Minibinder variants against a bacterial stress-response A/B barrel protein

The target was a bacterial stress-response A/B barrel domain-containing protein, or possibly one domain of it. Its site centred on a helix end, the following loop and the start of a strand.

Target sequence: MLNHVVLMKFNPDVTDTEIKQLEAALDDLPNKIVEIHSYEFGRDVIRSERSYDFALIALLANEEALGRYQRHPEHQKVVQRIQKMCASIFAVDFYGVDAASLKKVEKEDPLTAPFE

The starting design was an 87-residue helical minibinder: SSAAEEEILAYKRAQYTRDLTAEQLEFYQPNPEWQVRHYRAELRAALEESGGEPTEEVIELRARLRAAKKAKRMLERKIEERRREAQ

A model of the two together, with the target as the first chain:
């Protein structure tokens, strides 16, 4: 699965209403773009010095599916909204490695099992 | 609402009836599967918040959940149909 991660820093004048409109538009995309396997997004809740304002994570099958997603007319409408709202946009696209998969143990190792 | 459900299903049906193989259609299965889990969880949270009252949000989430369930079944049937045609 390809993880498409987008981080957004909004312009200072962006309102709560505009963010809600963005959220509604994003929520509708999986109904229109069947390449989206799952879709998570939301506002930052920590608000630290290094925090951005909003994040989106889309799971897609591969790079070809990402291309179809990005070229989709409904996605392009949302991108236009994001570009107007954001001071900064960053993305990372990667094939995930499940931590449980990396540590897969056919049998629990006695030396790593917790003792009570 | 019924109108939201019908709009979603019309779009999904159009995508699933394209000239695609069973293997290409299987590529789409995670989409409605995730949406069923997603809307089921959101509906439970909305009902807890409303104390069981059928708010506009609850009604909308029920429609989206129904649409996701119907889309999942529609896709499964289409995949099965394509597999039979390929044999």
């Amino acid at each position: 699965m390809l993880n498409h991660v987008v981080l957004m820093k909004f312009n200072p004048d962006v309102t709560d209403t505009e963010i809600k409109q963005l959220e509604a538009a994003l929520d509708d995309l999986p109904n229109k773009i069947v390449e989206i396997h799952s879709y998570e997004f939301g506002r930052d809740v920590i608000r630290s010095e290094r925090s951005y304002d909003f994040a989106l994570i889309a799971l897609l099958a591969n790079e070809e599916a990402l291309g179809r997603y990005q070229r989709h007319p409904e996605h392009q409408k949302v991108v236009q909204r994001i570009q107007k709202m954001c001071a900064s946009i960053f993305a990372v696209d990667f094939y995930g490695v499940d931590a449980a998969s990396l540590k897969k143990v056919e049998k629990e190792d006695p030396l790593t099992a917790p003792f009570e | 609402s019924s109108a939201a459900e019908e709009e979603i299903l019309a779009y999904k049906r159009a995508q699933y009836t394209r000239d695609l193989t069973a293997e290409q259609l299987e590529f789409y299965q995670p989409n409605p599967e995730w949406q069923v889990r997603h809307y089921r969880a959101e509906l439970r949270a909305a009902l807890e918040e409303s104390g069981g009252e059928p708010t506009e949000e609850v009604i909308e989430l029920r429609a989206r959940l129904r649409a996701a369930k119907k889309a999942k079944r529609m896709l499964e049937r289409k995949i099965e149909e394509r597999r039979r045609e390929a044999q």

On the target, the site ran from acidic Asp27 and Asp28, past Pro30 and Val34, to His37, Ser38 and Tyr39, and also took in Ala61 and its surroundings. All structures, contacts and outcomes here were computed predictions, untested by experiment. Each variant was compared with the parent sequence, meaning the best design up to that point. Edits always refer to the binder.

1. Lys12Arg with Tyr39Thr sent predicted binding sharply downward. In binder helix 1, Lys12 had hydrogen-bonded to the backbone of target Pro30 and rested against target Asn31, while binder Tyr39 in helix 2 only grazed the site. The variant had no reliable pose, so neither edit could be singled out.

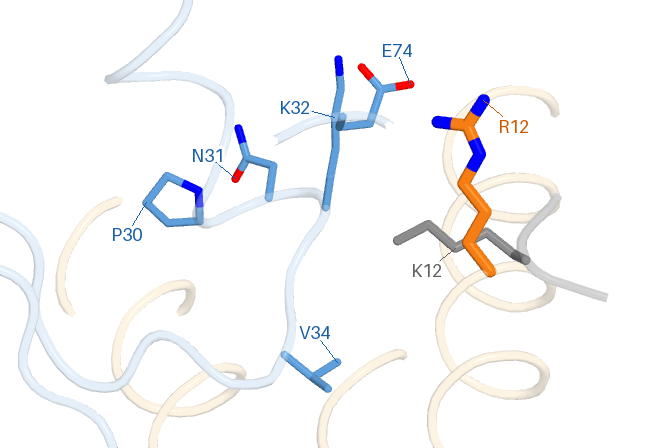
Lys12Arg near target Pro30 and Asn31, with the old side chain gray, the new one orange and target residues blue. Only one of the repeated predictions is pictured each time, with dashes for its possible hydrogen bonds; some don't hold up in repeat predictions, and the text doesn't count them.

2. The short version for Phe27Val with Gln35Leu: much worse predicted binding. In binder helix 2, Phe27 had leaned on target Ala61 and bonded through its backbone to target His37, and Gln35 had hydrogen-bonded to target Asn31. Leucine's side chain cannot make that bond, which may partly explain why no convincing complex emerged.

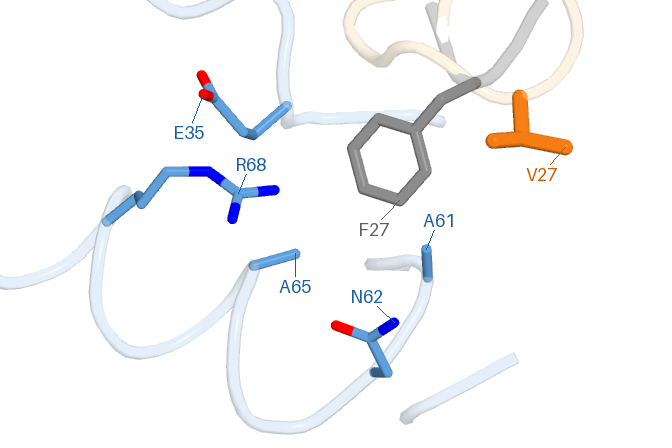
Phe27Val laid onto the parent's pose, near target Ala61 and Arg68.

3. In silico, Phe27Glu with Arg64Lys raised predicted affinity greatly. Binder Glu27 kept the contacts with target His37 and Ala61 and added a salt bridge to target Arg68. In binder helix 3, Lys64 kept arginine's bridge to target Asp27 but lost the one to Asp28. The new charge pair seemed the likelier source of the gain, though neither edit was tested alone. Both entered the parent sequence.

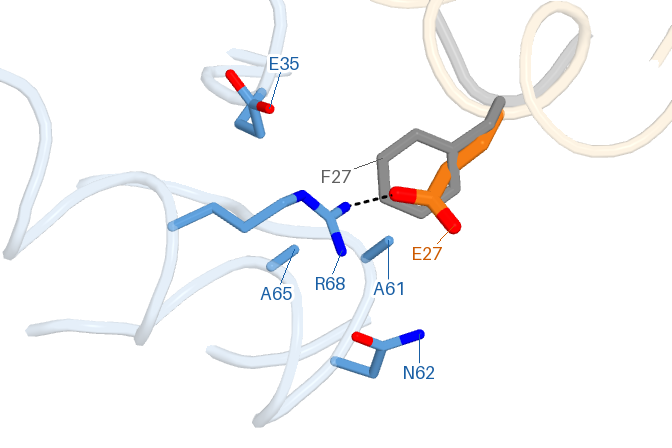
Phe27Glu beside target Ala61 and Arg68.

4. For Glu27Asp with Pro30Ser, the predicted direction of binding was steeply downward. Aspartate keeps the charge but is shorter, and may have struggled to reach target Arg68. Serine removed the rigid binder proline ring that had sat against target His37. The variant could not be placed with confidence.

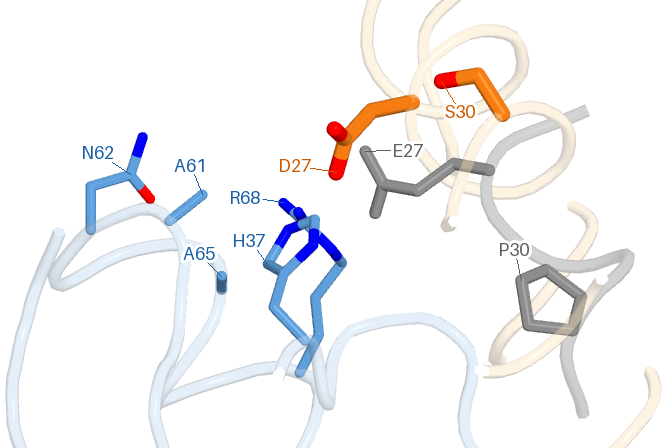
Glu27Asp and Pro30Ser with target His37, Ala61 and Arg68.

5. Gln35Arg with Tyr39Ala, in short, was expected to bind much worse. In the parent sequence, both binder residues had hydrogen-bonded to target Asn31, and Gln35 also touched target Pro30. Alanine lacks a polar side chain and arginine may have been too long, but no dependable pose was available to check this.

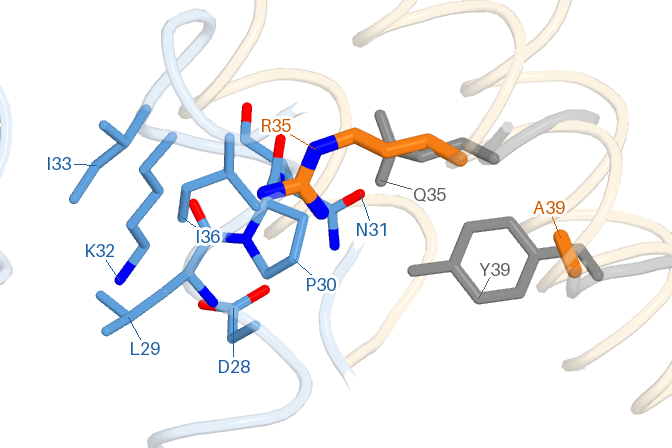
Gln35Arg and Tyr39Ala laid onto the parent's pose, around target Pro30 and Asn31.

6. Ile8Arg with Gln15Val was computed to lower affinity greatly. On binder helix 1, Ile8 had lain against target Asn31 and Gln15 against target Val34. A long charged residue and a short branched one, the latter less suited to helices, plausibly spoiled that fit. The binding mode was left uncertain.

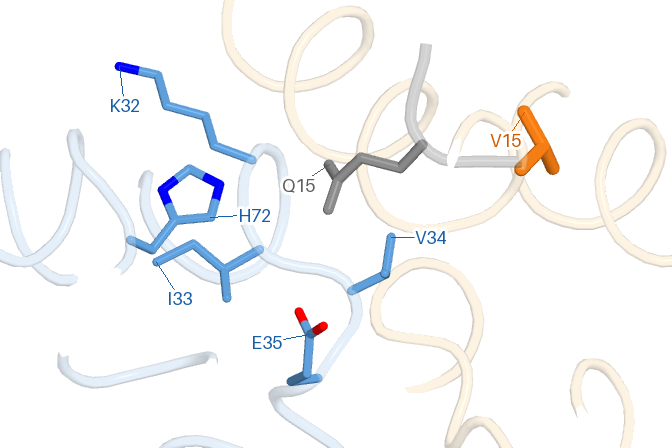
Gln15Val laid onto the parent's pose, near target Lys32 and Val34.

7. Gln15Glu with Asn31Gln moved predicted binding far downward. Both binder positions had touched target Val34, and binder Asn31, in helix 2, had hydrogen-bonded to the backbone of target Pro30, Ile33 and Ile36. No trustworthy pose remained. Backbone partners have little freedom to adjust, so glutamine's extra length may have hurt, as may the new charge at position 15.

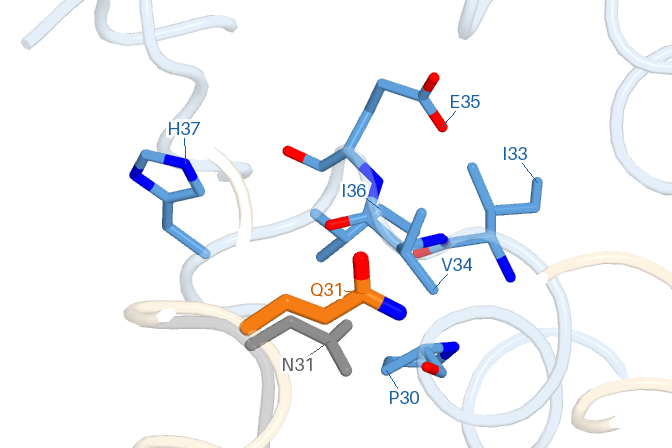
Asn31Gln laid onto the parent's pose, beside target Pro30, Ile33 and Ile36.

8. The short version for Gln15Arg with Gln35Arg: predicted binding was much weaker. The binder's neutral glutamines had sat against target Val34 and Pro30, respectively. Arginine is larger and costly to shield from water, perhaps a poor match for those nonpolar residues. The prediction settled on no clear arrangement.

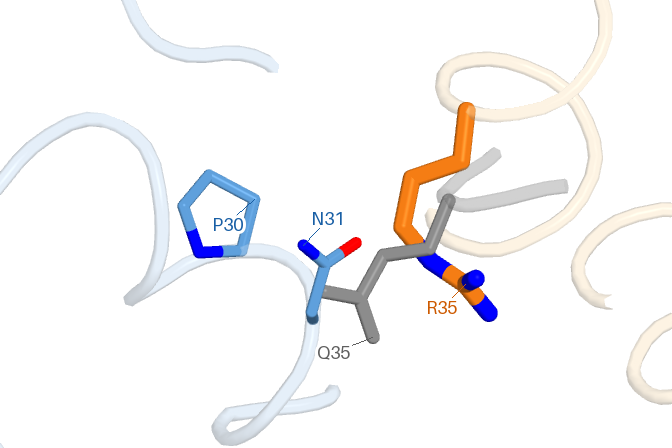
Gln35Arg next to target Pro30 and Asn31.

9. In silico, Glu42Arg with Lys64Glu raised the expected affinity. In binder helix 2, Glu42 had put a negative charge near target Asp27, and arginine turned this into a salt bridge. Binder Glu64 gave up lysine's bridge to that aspartate and lay near the like charge of target Asp28, but hydrogen-bonded to target Asn31. Binder Tyr11 gained a bond to the target backbone, while Lys12 lost its own. The reversal at position 42 may have outweighed the costs. Both edits were carried forward.

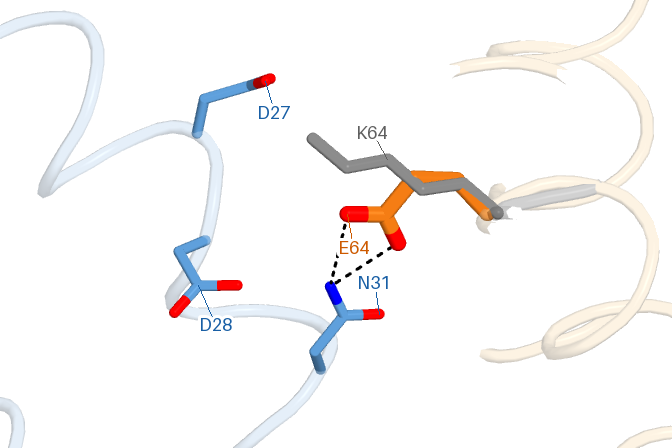
Lys64Glu with target Asp27, Asp28 and Asn31.

10. Tyr11Arg with Asn31His took predicted binding sharply downward. In binder helix 1, Arg11 lost tyrosine's hydrogen bond to the backbone of target Lys32, though it paired with target Glu74. Binder His31 still bonded to the backbone of target Pro30 and Ile36, but no longer Ile33. These mixed changes did not readily explain so large a drop.

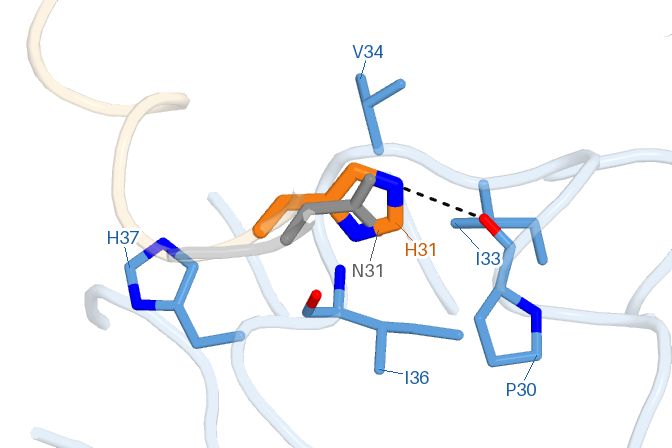
Asn31His among target Pro30, Ile33, Val34 and Ile36.

11. Glu7Arg with Glu64Asn, in brief, was predicted to bind better. In binder helix 1, Glu7 had made no lasting contact, whereas Arg7 formed a salt bridge with target Asp28 despite lying near target Lys32. Binder Asn64 only brushed target Asn31 but removed a negative charge near target Asp28, so both edits plausibly suited the acidic patch. Bonds to the target backbone also shifted, with gains at binder Lys12 and Gln15 and losses at binder Tyr11 and Asn31. Both edits joined the parent sequence.

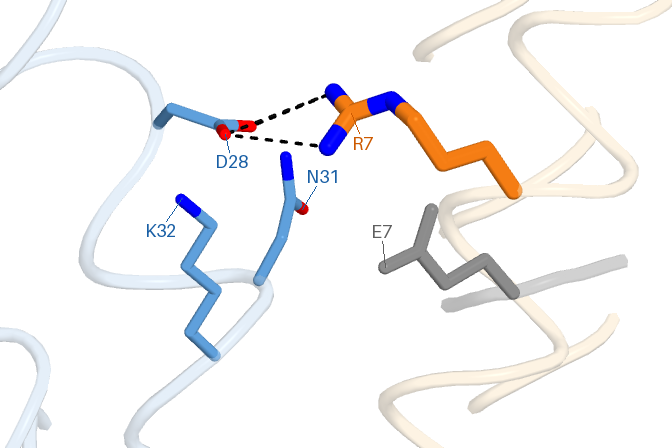
Glu7Arg near target Asp28, Asn31 and Lys32.

12. Lys12Met with Gln15Trp lowered modelled affinity by a wide margin. Binder Lys12 had bonded to the backbone of target Pro30, and Gln15 to that of target Asn31, Lys32 and Val34. Both replacements simply lay against target Val34, which binder Tyr16 no longer touched. Nonpolar bulk appeared a poor substitute for those polar contacts.

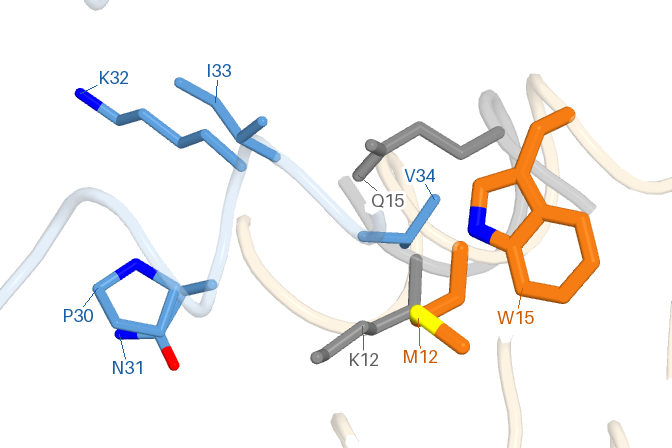
Gln15Trp and Lys12Met along target Pro30 to Val34.

13. With Gln15Trp and Glu27Tyr, predicted binding went steeply downward. Tryptophan again gave up glutamine's bonds to the target backbone. Binder Tyr27 kept its main-chain bond to target His37 but lost target Ala61 and Arg68, and binder Arg7 lost its salt bridge. This fitted a preference for glutamate at position 27 without isolating it.

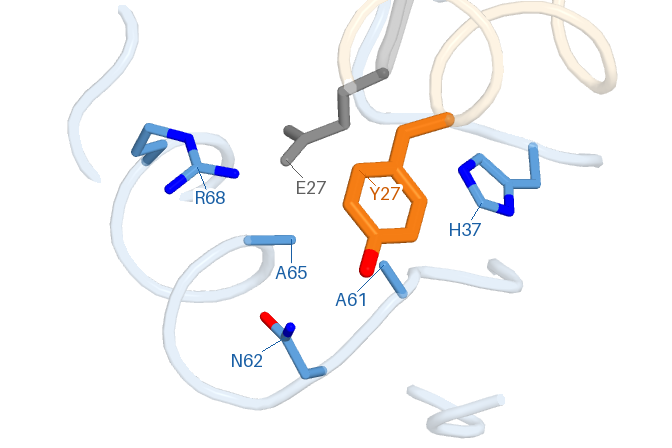
Glu27Tyr with target His37, Ala61 and Arg68.

14. The short version for Lys12Ser with Trp34Thr: far worse modelled binding. In binder helix 2, Trp34 had spread across target Pro30, His37, Ser38 and Tyr39. Threonine was probably too small to cover that surface, and serine too short to replace lysine's backbone bond. No credible bound arrangement was found.

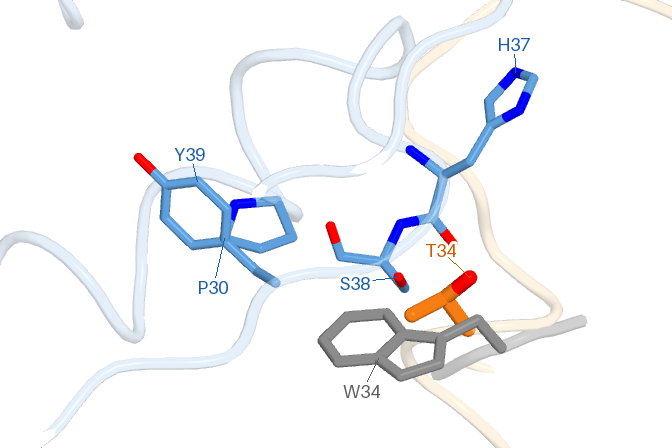
Trp34Thr laid onto the parent's pose, facing target Pro30, His37, Ser38 and Tyr39.

15. In silico, Tyr11Ser with Gln15Met cut predicted affinity heavily. Binder Ser11 exchanged tyrosine's contact with target Lys32 for a bond to the backbone of target Asn31. Binder Met15 still touched target Val34 but lacked glutamine's hydrogen bonds, and binder Tyr16 lost its contact with that valine. The missing amide, the missing ring or both may have mattered.

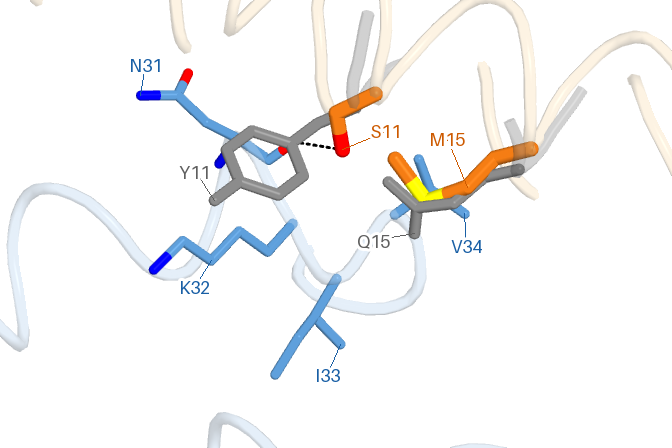
Gln15Met and Tyr11Ser beside target Asn31, Lys32 and Val34.

16. Tyr11Val with Asn31Gln pushed predicted binding far downward. Valine removed the binder ring that had rested on target Lys32, and glutamine lengthened the side chain bonded to the backbone of target Pro30 and Ile36. As in variant 7, the pose was unreliable, suggesting that binder position 31 suited the shorter amide.

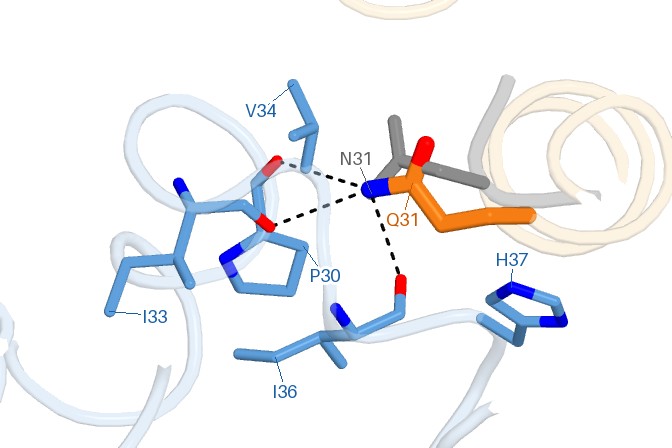
Asn31Gln near target Pro30, Val34 and Ile36.

17. Arg7Ala with Lys12Tyr, in short, was expected to bind far more weakly. Binder Ala7 lost the salt bridge to target Asp28, and binder Tyr12 lay against target Val34 instead of bonding to target Pro30. Binder Gln15 also lost its bonds to the backbone of target Lys32 and Val34, suggesting a wider disturbance along helix 1.

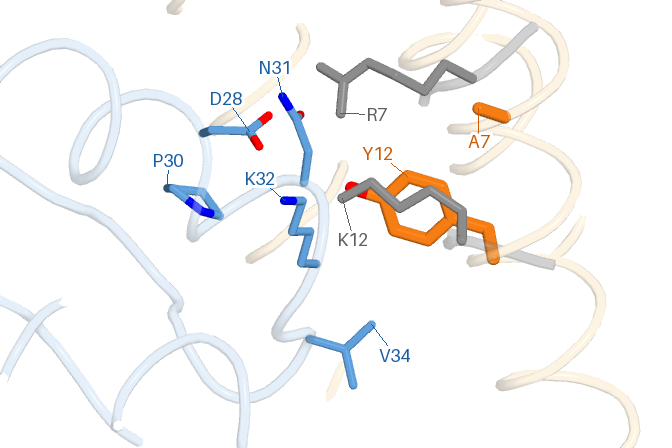
Lys12Tyr and Arg7Ala with target Asp28, Pro30 and Val34.

18. Lys12Met with Tyr16Ala was computed to lower affinity greatly. These binder helix 1 positions had met target Pro30 and Asn31, and target Val34, respectively, and neither replacement held a stable contact. Binder Gln15 again lost bonds to the target backbone, and new ones from binder Asn31 and Gln35 apparently did not compensate.

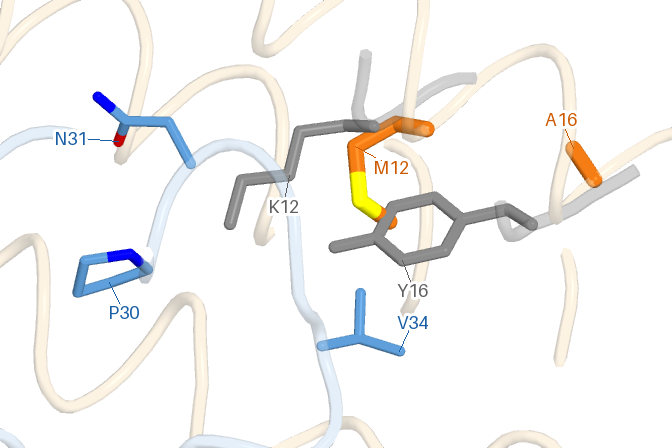
Lys12Met and Tyr16Ala near target Pro30, Asn31 and Val34.

The best design overall was variant 11, predicted to bind far better than the start, with a confidently modelled interface. Its net edits were Glu7Arg, Phe27Glu, Glu42Arg and Arg64Asn.

Final sequence: SSAAEERILAYKRAQYTRDLTAEQLEEYQPNPEWQVRHYRARLRAALEESGGEPTEEVIELRANLRAAKKAKRMLERKIEERRREAQ

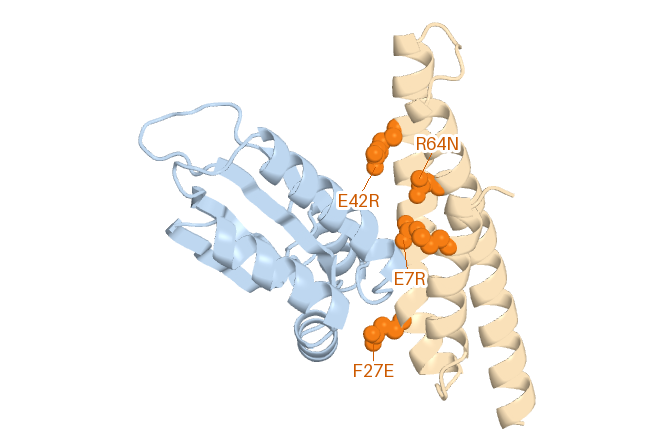
The whole final complex, with the target pale blue, the binder pale orange and side chains that differ from the start as orange spheres.

The predictions favored a binder that matched the charges flanking the site: glutamate at position 27 for target Arg68, and arginines at 7 and 42 for target Asp28 and Asp27. With those in place, a neutral residue served at binder position 64. In the centre, they favored polar side chains able to reach the target's exposed backbone, namely binder Lys12, Gln15 and Asn31, with Gln35 bonding to target Asn31. Aromatic residues supplied much of the packing: binder Trp34 across target Pro30 and the strand, Tyr11 on target Lys32, and Tyr16 and Tyr28 on target Val34.

Because edits came in pairs, each positional preference remained an inference. The predictions argued against trading the binder's polar residues at 12 and 15 for hydrophobic ones, enlarging its Asn31, shortening Glu27, placing arginine at 15 or 35, or shrinking the aromatic residues at 11, 16 and 34.